The surface we are looking at belongs to an Imm8 family immunity protein from Gammaproteobacteria. Our binder, a nanobody, covers a patch of helices, loops and a little strand, where phenylalanine rings lie among charged side chains.

The target's sequence: RYITRKVRLKPEVKSYDCIDYDPIDTYKFDDPDDVDFWINFTIGPVDFDGGDNFQVRVATFSNIGRNESPRHCILIDKFSFSQVISKVSEFLSKCEGRDWEEVSIKLSEFMCWEFQDYKPYREE

The starting nanobody: QVQLQESGGGLVQAGGSLRLSCKASGISVSNYLVTWYRQAPGKERELVALIYRAGFIETVDSVKGRFTISRDNVQNTVYLEMNNLKPEDTAVYYCNAENPYTGTQYWGQGTQVTVSS

Computed backbone of the complex, before any changes:
């Protein structure tokens, strides 16, 4: 079975959920200027069902303290679910690839891929 | 061995401009999440701006429009262009490079920025 070099898989958000703030898309935070929590995104190829799970931290800048890493974190000044989705869409625009493994590795720059420990980046 | 060297700090009057440089050796800045932090005396270190290996940038709202982060892959250097400086921008500025896949981090030594009123 051959995959041509001209076929590009494009990732898209299939679903999302947040255990702590359900449903996240309509949740009203007491202080949207001060948030720090994790969202799960199910992301898979356009035109295919399903996808992999990616966890991303959503935090206001005030919550990135000393020695804390901004890695796999969507940084915002004030929580807005629409802003989070917009930033995720921007990241996905840079994550097209020839196969799902390539797409998933690119997504893992921005989000914690559920299979992160099974396919670690090893090149310097 | 990996080194990050900040430069470009100094004393400047309010309203002035400085450009900080974070020059790397032993790594390529194009492969790293590079972040500028600052720490004023008696304060916690705070994130100022970052650039992803993919090229996206984030800048904290208090300096947005005044500070700009950029990257020069040929010079292997990340810059922080600071305009319309204010006394509250006085701090030691630090560069951090982090591998987004492994989490390995490197820190520079810092460069002092002092903004007089």
């Amino acid at each position: 079975r051959y995959i041509t070099r001209k076929v590009r898989l494009k990732p898209e958000v299939k679903s999302y959920d947040c255990i702590d703030y359900d449903p996240i898309d309509t949740y009203k935070f007491d202080d949207p200027d001060d948030v720090d929590f994790w969202i799960n995104f199910t992301i898979g190829p356009v035109d295919f069902d399903g996808g992999d799970n990616f966890q991303v931290r959503v935090a206001t800048f005030s919550n990135i303290g000393r020695n804390e890493s901004p890695r796999h974190c969507i940084l915002i000044d004030k929580f807005s679910f629409s802003q989070v989705i917009s930033k995720v869409s921007e990241f996905l625009s840079k994550c097209e690839g020839r196969d799902w493994e390539e797409v998933s590795i690119k997504l893992s720059e921005f989000m914690c891929w559920e299979f992160q420990d099974y396919k670690p980046y090893r090149e310097e | 061995q990996v080194q990050l060297q900040e430069s470009g700090g100094g004393l400047v009057q309010a309203g002035g401009s400085l450009r900080l440089s974070c020059k790397a050796s032993g790594i390529s800045v194009s492969n790293y999440l590079v972040t500028w932090y600052r720490q004023a005396p008696g304060k916690e270190r705070e994130l100022v701006a970052l650039i992803y290996r993919a090229g996206f940038i984030e800048t904290v709202d208090s300096v947005k429009g005044r500070f700009t982060i950029s990257r020069d892959n040929v010079q292997n250097t990340v810059y922080l262009e600071m305009n319309n400086l204010k006394p509250e921008d006085t701090a030691v500025y630090y560069c951090n490079a982090e591998n987004p896949y492994t989490g390995t981090q490197y820190w520079g030594q810092g460069t002092q920025v002092t903004v007089s009123s």

Residues are numbered sequentially along each chain, not by an antibody scheme. Everything said here about structure and binding comes from computation, and none of it from experiment.

At the outset, the nanobody's CDR2 lies against the target's helical Phe91 and Phe110, flanked by Lys87, Glu90, Lys94 and Glu109. CDR1 and CDR3 meet the target loop around Pro70 and Arg71, while the framework reaches Phe61 and Asp77. Each step alters the best design so far, the incumbent, and is judged against it.

We begin with T35S in CDR1, F56V in CDR2 and E98R in CDR3, and the variant is predicted to bind far more weakly. Binder Thr35 only grazes Pro70, but Phe56 rests on the target's Glu90, Phe91, Lys94 and Phe110, and Glu98 hydrogen-bonds to Ser69 beside Arg71. An arginine there might repel Arg71, though with no reliable pose we cannot apportion blame.

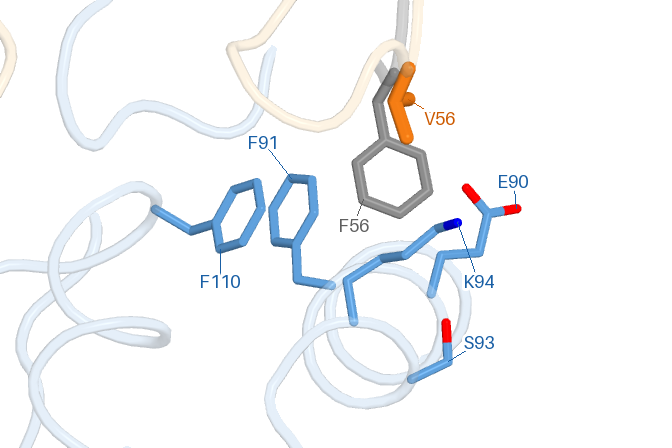
F56V overlaid on the earlier pose near Glu90, Phe91, Lys94 and Phe110, with the old side chain gray, the new one orange and target residues blue. Each close-up shows one of several predicted models, with close polar atoms joined by dashes; the text goes by what most predictions agree on, which may be fewer bonds.

The second step combines R53Y, Y101E and G103W, and predicted binding is much weaker. In the incumbent, Arg53 forms a salt bridge with target Glu109, Tyr101 lies against Ser108, Glu109 and Tyr121, and Gly103 skims Arg71. A glutamate facing Glu109 could be unwelcome, but the variant cannot be placed with confidence.

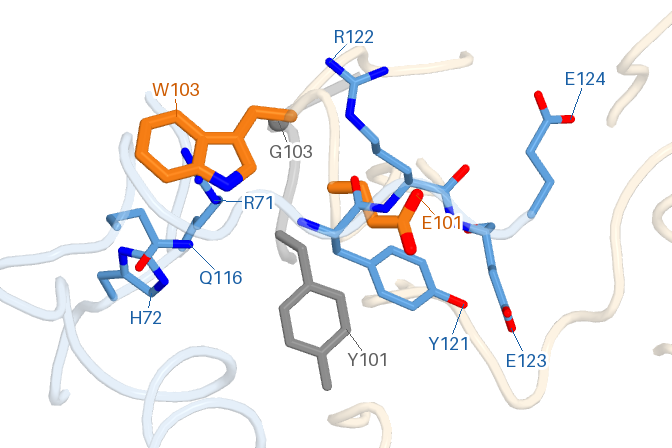
Y101E and G103W laid onto the earlier pose, near target Arg71, His72 and Tyr121.

R53Y on its own is also predicted to bind far more weakly. The tyrosine gives up the salt bridge, leans on target Phe91 and Glu109, and hydrogen-bonds to the backbone of Glu109 and Phe110. Its binder neighbours pay: Ala54 and Phe56 both leave Phe110, and Ala54 loses its backbone bond to Glu109. The ring seems to unseat CDR2.

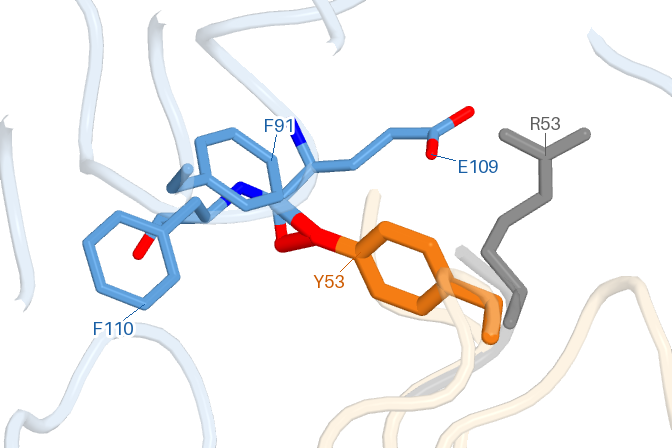
R53Y with target Phe91, Glu109 and Phe110.

With F56Q, the prediction is for much weaker binding. Glutamine still reaches the target's Lys94 and Phe110 but lets go of Glu90 and Phe91, and binder Ala54 again loses its hold. A polar amide is probably a poor cover for this aromatic patch.

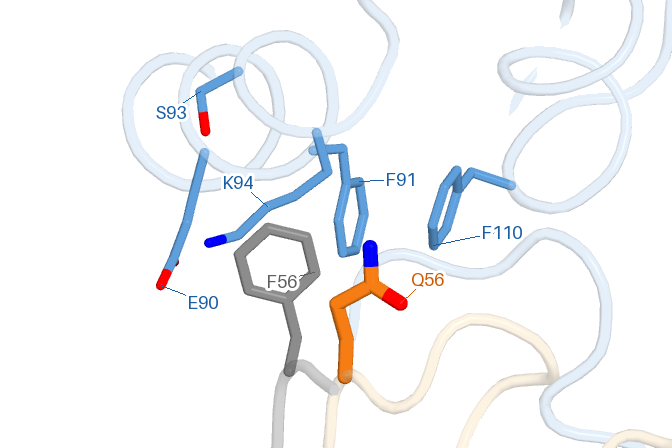
F56Q with target Glu90, Phe91, Lys94 and Phe110.

Next comes A54N, which is expected to bind far more weakly. Alanine sits on target Phe110, with its backbone bonded to Glu109; asparagine lies against Phe91 and Lys94 instead. The binder also loses Tyr52's bond to the Cys73 backbone, Arg53's salt bridge and Leu33's contact with Pro70. Losses so widespread suggest that the larger side chain shifts the whole nanobody.

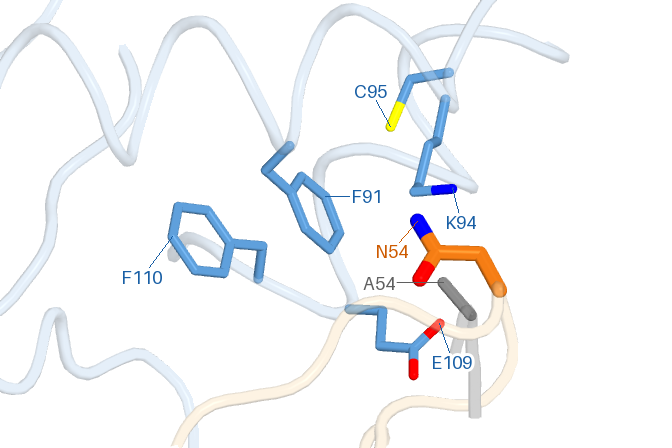
A54N with target Phe91, Lys94, Glu109 and Phe110.

Together, N31R, Y52D and Y101V are predicted to bind much more weakly, and they yield no dependable pose. Asn31, in CDR1, hardly meets the target, whereas Tyr52 bonds to the Cys73 backbone and covers Phe91 and Phe110. A short, charged aspartate would plausibly do neither job, though the loss of the Tyr101 ring may matter too.

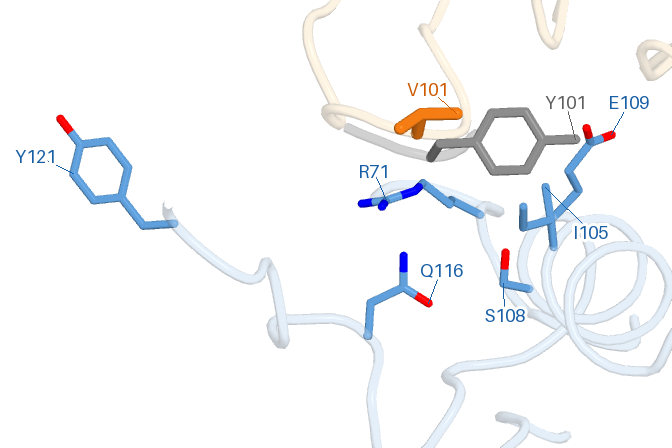
Y101V with target Arg71, Ser108, Glu109 and Tyr121.

For L33E, R53L and G103M, computed binding is far weaker. The binder trades Leu33, which rests on target Pro70 and Arg71, for a charge, drops the salt bridge to Glu109, and adds bulk near Arg71. Without a trustworthy pose, any of these could be responsible.

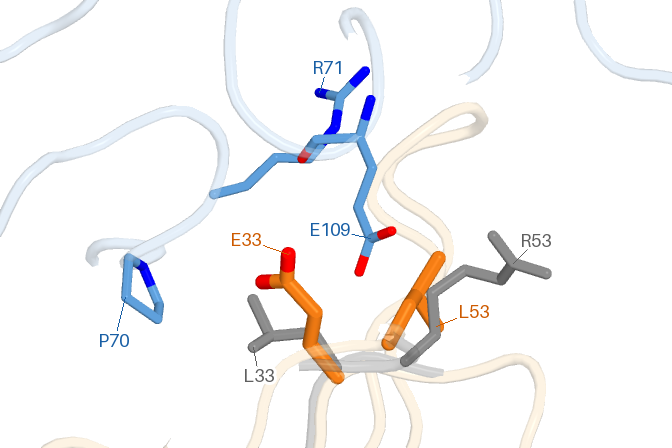
L33E and R53L superimposed on the earlier pose, beside target Pro70, Arg71 and Glu109.

Now take E58D, in CDR2, which is predicted to bind more tightly. Aspartate keeps the salt bridge to target Lys87 and adds contact with Phe61. The same charge on a shorter, less flexible side chain may simply fit this gap better. This design becomes the incumbent.

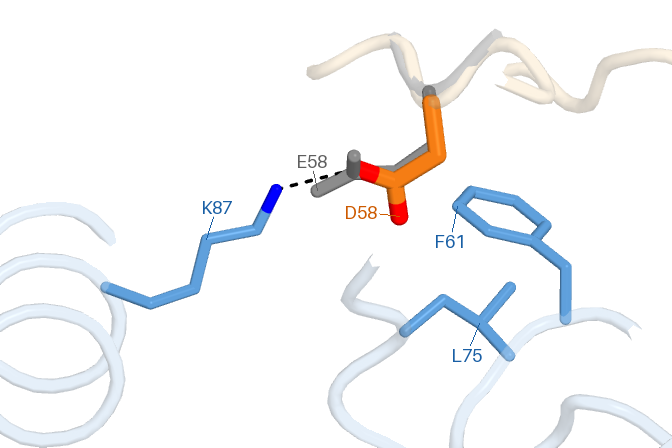
E58D with target Phe61, Leu75 and Lys87.

We follow with A54S, D58N and Y101W, and the result is predicted to bind far more weakly. Neutral Asn58 cannot form the salt bridge to target Lys87, Ser54 only brushes Glu109 and Phe110, and binder Leu50 leaves Pro70. Trp101 does hydrogen-bond to Ser108 and the Ile105 backbone, so the contacts hint at trouble in CDR2 without singling out a change.

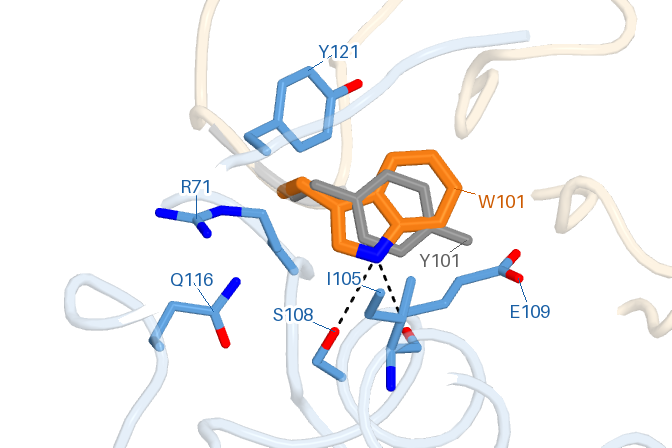
Y101W with target Ile105, Ser108, Glu109 and Tyr121.

Much weaker binding is predicted for L50F, F56P and P100L, which leave no convincing pose. Each replaces a working binder residue: Leu50 on target Pro70, Phe56 on the aromatic patch, and Pro100, whose backbone bonds to Arg71 and His72. Adding one proline and removing another could reshape both CDR2 and CDR3.

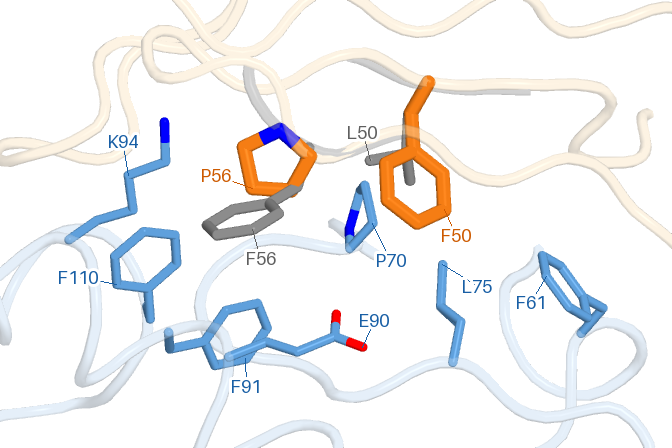
F56P and L50F laid onto the earlier pose, near target Pro70, Phe91 and Phe110.

The step with F56T, E98L and Q105L is likewise expected to bind far more weakly. It puts a small polar residue where the binder covers Phe91 and Phe110, removes Glu98's hydrogen bond to Ser69, and alters a CDR3 glutamine that scarcely reaches that serine. No pose is secure, but the threonine recalls our experience with glutamine at 56.

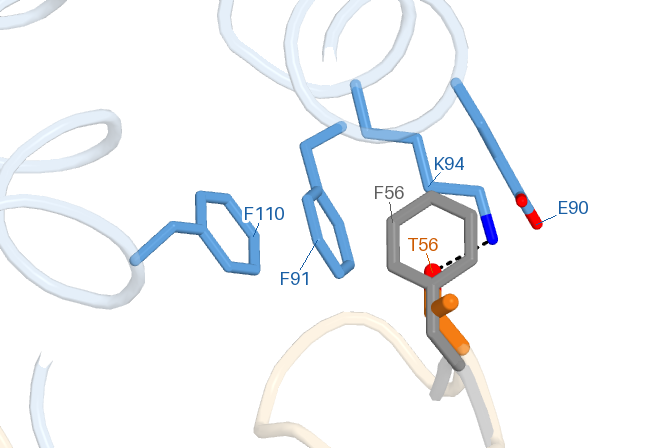
F56T with target Glu90, Phe91, Lys94 and Phe110.

A54S alone is predicted to bind much more weakly. Serine retains the backbone bond to target Glu109, but the contact with Phe110 goes, as does binder Arg53's salt bridge. Like the asparagine result, this suggests a snug, nonpolar site, with little tolerance even for a hydroxyl.

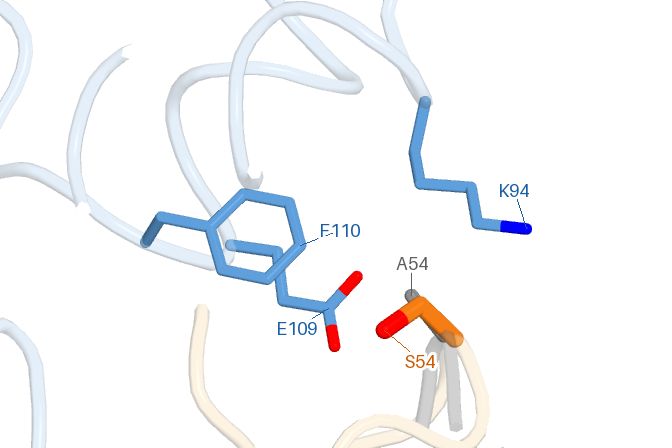
A54S with target Lys94, Glu109 and Phe110.

Then come Y52R, R53A and F56I, and this variant is predicted to bind more tightly. Arg52 still lies on the target's Phe91 and Phe110, and now hydrogen-bonds to the backbone of Pro70 and Arg71 as well as Cys73. Arginine suits such a spot, having a greasy stem and a tip rich in hydrogen-bond donors. Ile56 keeps the phenylalanine's contacts, and Ala54 gains Lys94. Ala53 retains only the backbone bond to Glu109, so that salt bridge is dispensable here. The credit belongs to the set, and we carry all three forward in the new incumbent.

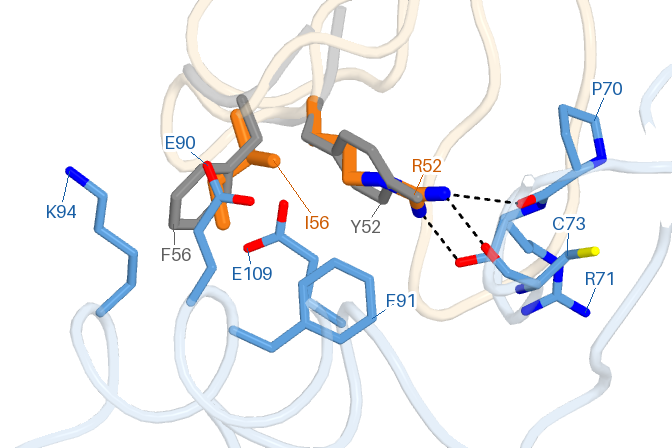
Y52R and F56I with target Pro70, Arg71, Cys73, Phe91 and Lys94.

I56V leaves predicted binding about the same. Valine touches the target's Glu90, Phe91, Lys94 and Phe110, just as isoleucine does, so in this setting a smaller hydrophobic side chain appears sufficient. The incumbent keeps Ile56.

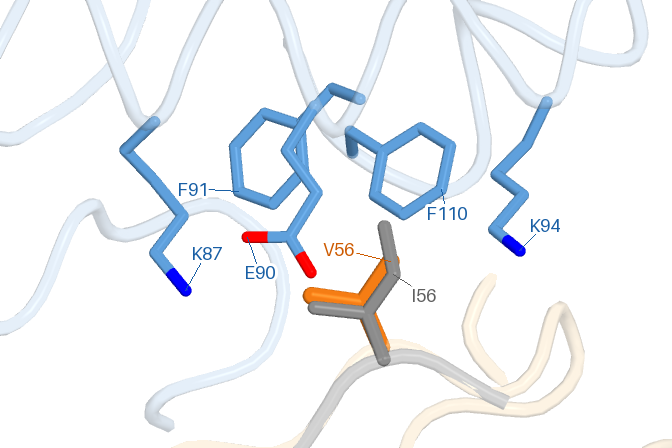
I56V with target Glu90, Phe91, Lys94 and Phe110.

With E98L, too, the predicted strength is essentially unchanged. Leucine stays against target Arg71 but forfeits the salt bridge to it and the hydrogen bond to Ser69. Nearby, binder Tyr101 gains a backbone bond to Arg71 while Pro100 loses its bond to His72. The polar contacts at 98 seem to be worth little overall, and the incumbent stands.

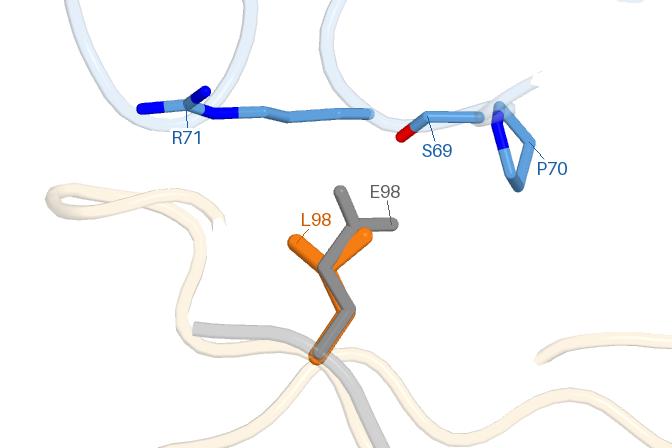
E98L with target Ser69, Pro70 and Arg71.

Combining A54S, I56F and D58E gives a design predicted to bind far more weakly. Ser54 makes only glancing contact, Phe56 touches target Lys87 and no longer Phe110, Glu58 keeps its salt bridge but leaves Leu75, and Arg52 comes off Phe91. Serine has already proved costly alone, though the two returns to starting residues may contribute.

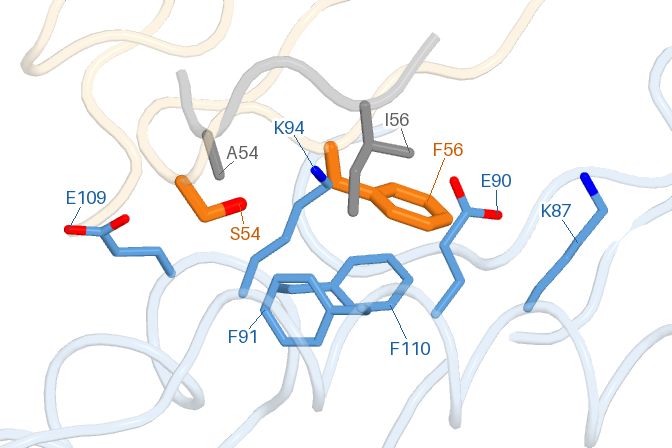
I56F and A54S with target Lys87, Phe91, Lys94, Glu109 and Phe110.

Y101H is expected to bind about as tightly as the incumbent. Tyrosine rests on the target's Ile105, Ser108 and Glu109; histidine keeps Ile105 and Glu109, hydrogen-bonds to Ser108 and reaches Tyr121. Either ring seems to serve, and Tyr101 stays.

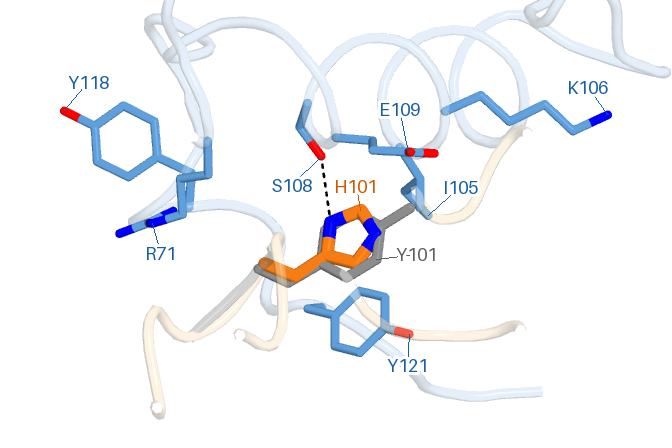
Y101H with target Ile105, Ser108, Glu109 and Tyr121.

Our best design therefore carries Y52R, R53A, F56I and E58D, all in CDR2. It has a confidently modelled interface and is predicted to bind far more tightly than the start.

Its sequence: QVQLQESGGGLVQAGGSLRLSCKASGISVSNYLVTWYRQAPGKERELVALIRAAGIIDTVDSVKGRFTISRDNVQNTVYLEMNNLKPEDTAVYYCNAENPYTGTQYWGQGTQVTVSS

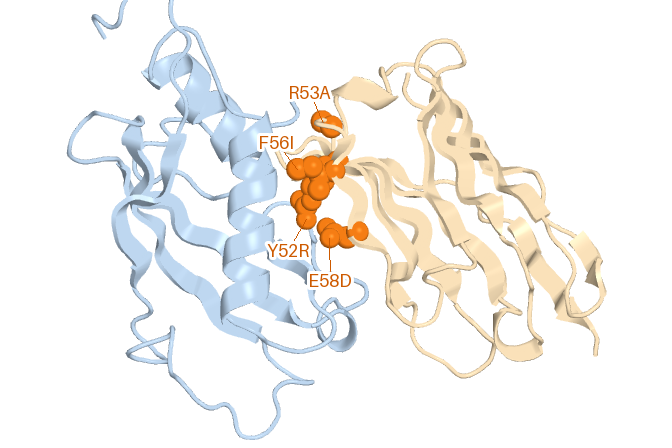
The whole final complex, with the target pale blue, the binder pale orange, and side chains that differ from the start as orange spheres.

So what does this target want? The predictions favor a compact CDR2 seated on its Phe91 and Phe110. That means alanine at binder position 54 and a hydrophobic side chain at 56, where isoleucine and valine do equally well. They favor arginine at 52, reaching the backbone of Pro70, Arg71 and Cys73, together with alanine at 53, though neither was tested alone. At 58 they favor a short acid facing Lys87.

Around that core, the binder's Leu33, Leu47 and Leu50 cover Pro70, and Pro100 holds the backbone of Arg71 and His72, although no step isolates their worth. CDR3 allows some latitude, with glutamate or leucine at 98 and tyrosine or histidine at 101. What the predictions warn against is tyrosine at 53, serine or asparagine at 54, and a polar side chain such as glutamine at 56, each of which loosens the modelled grip on the target's aromatic patch.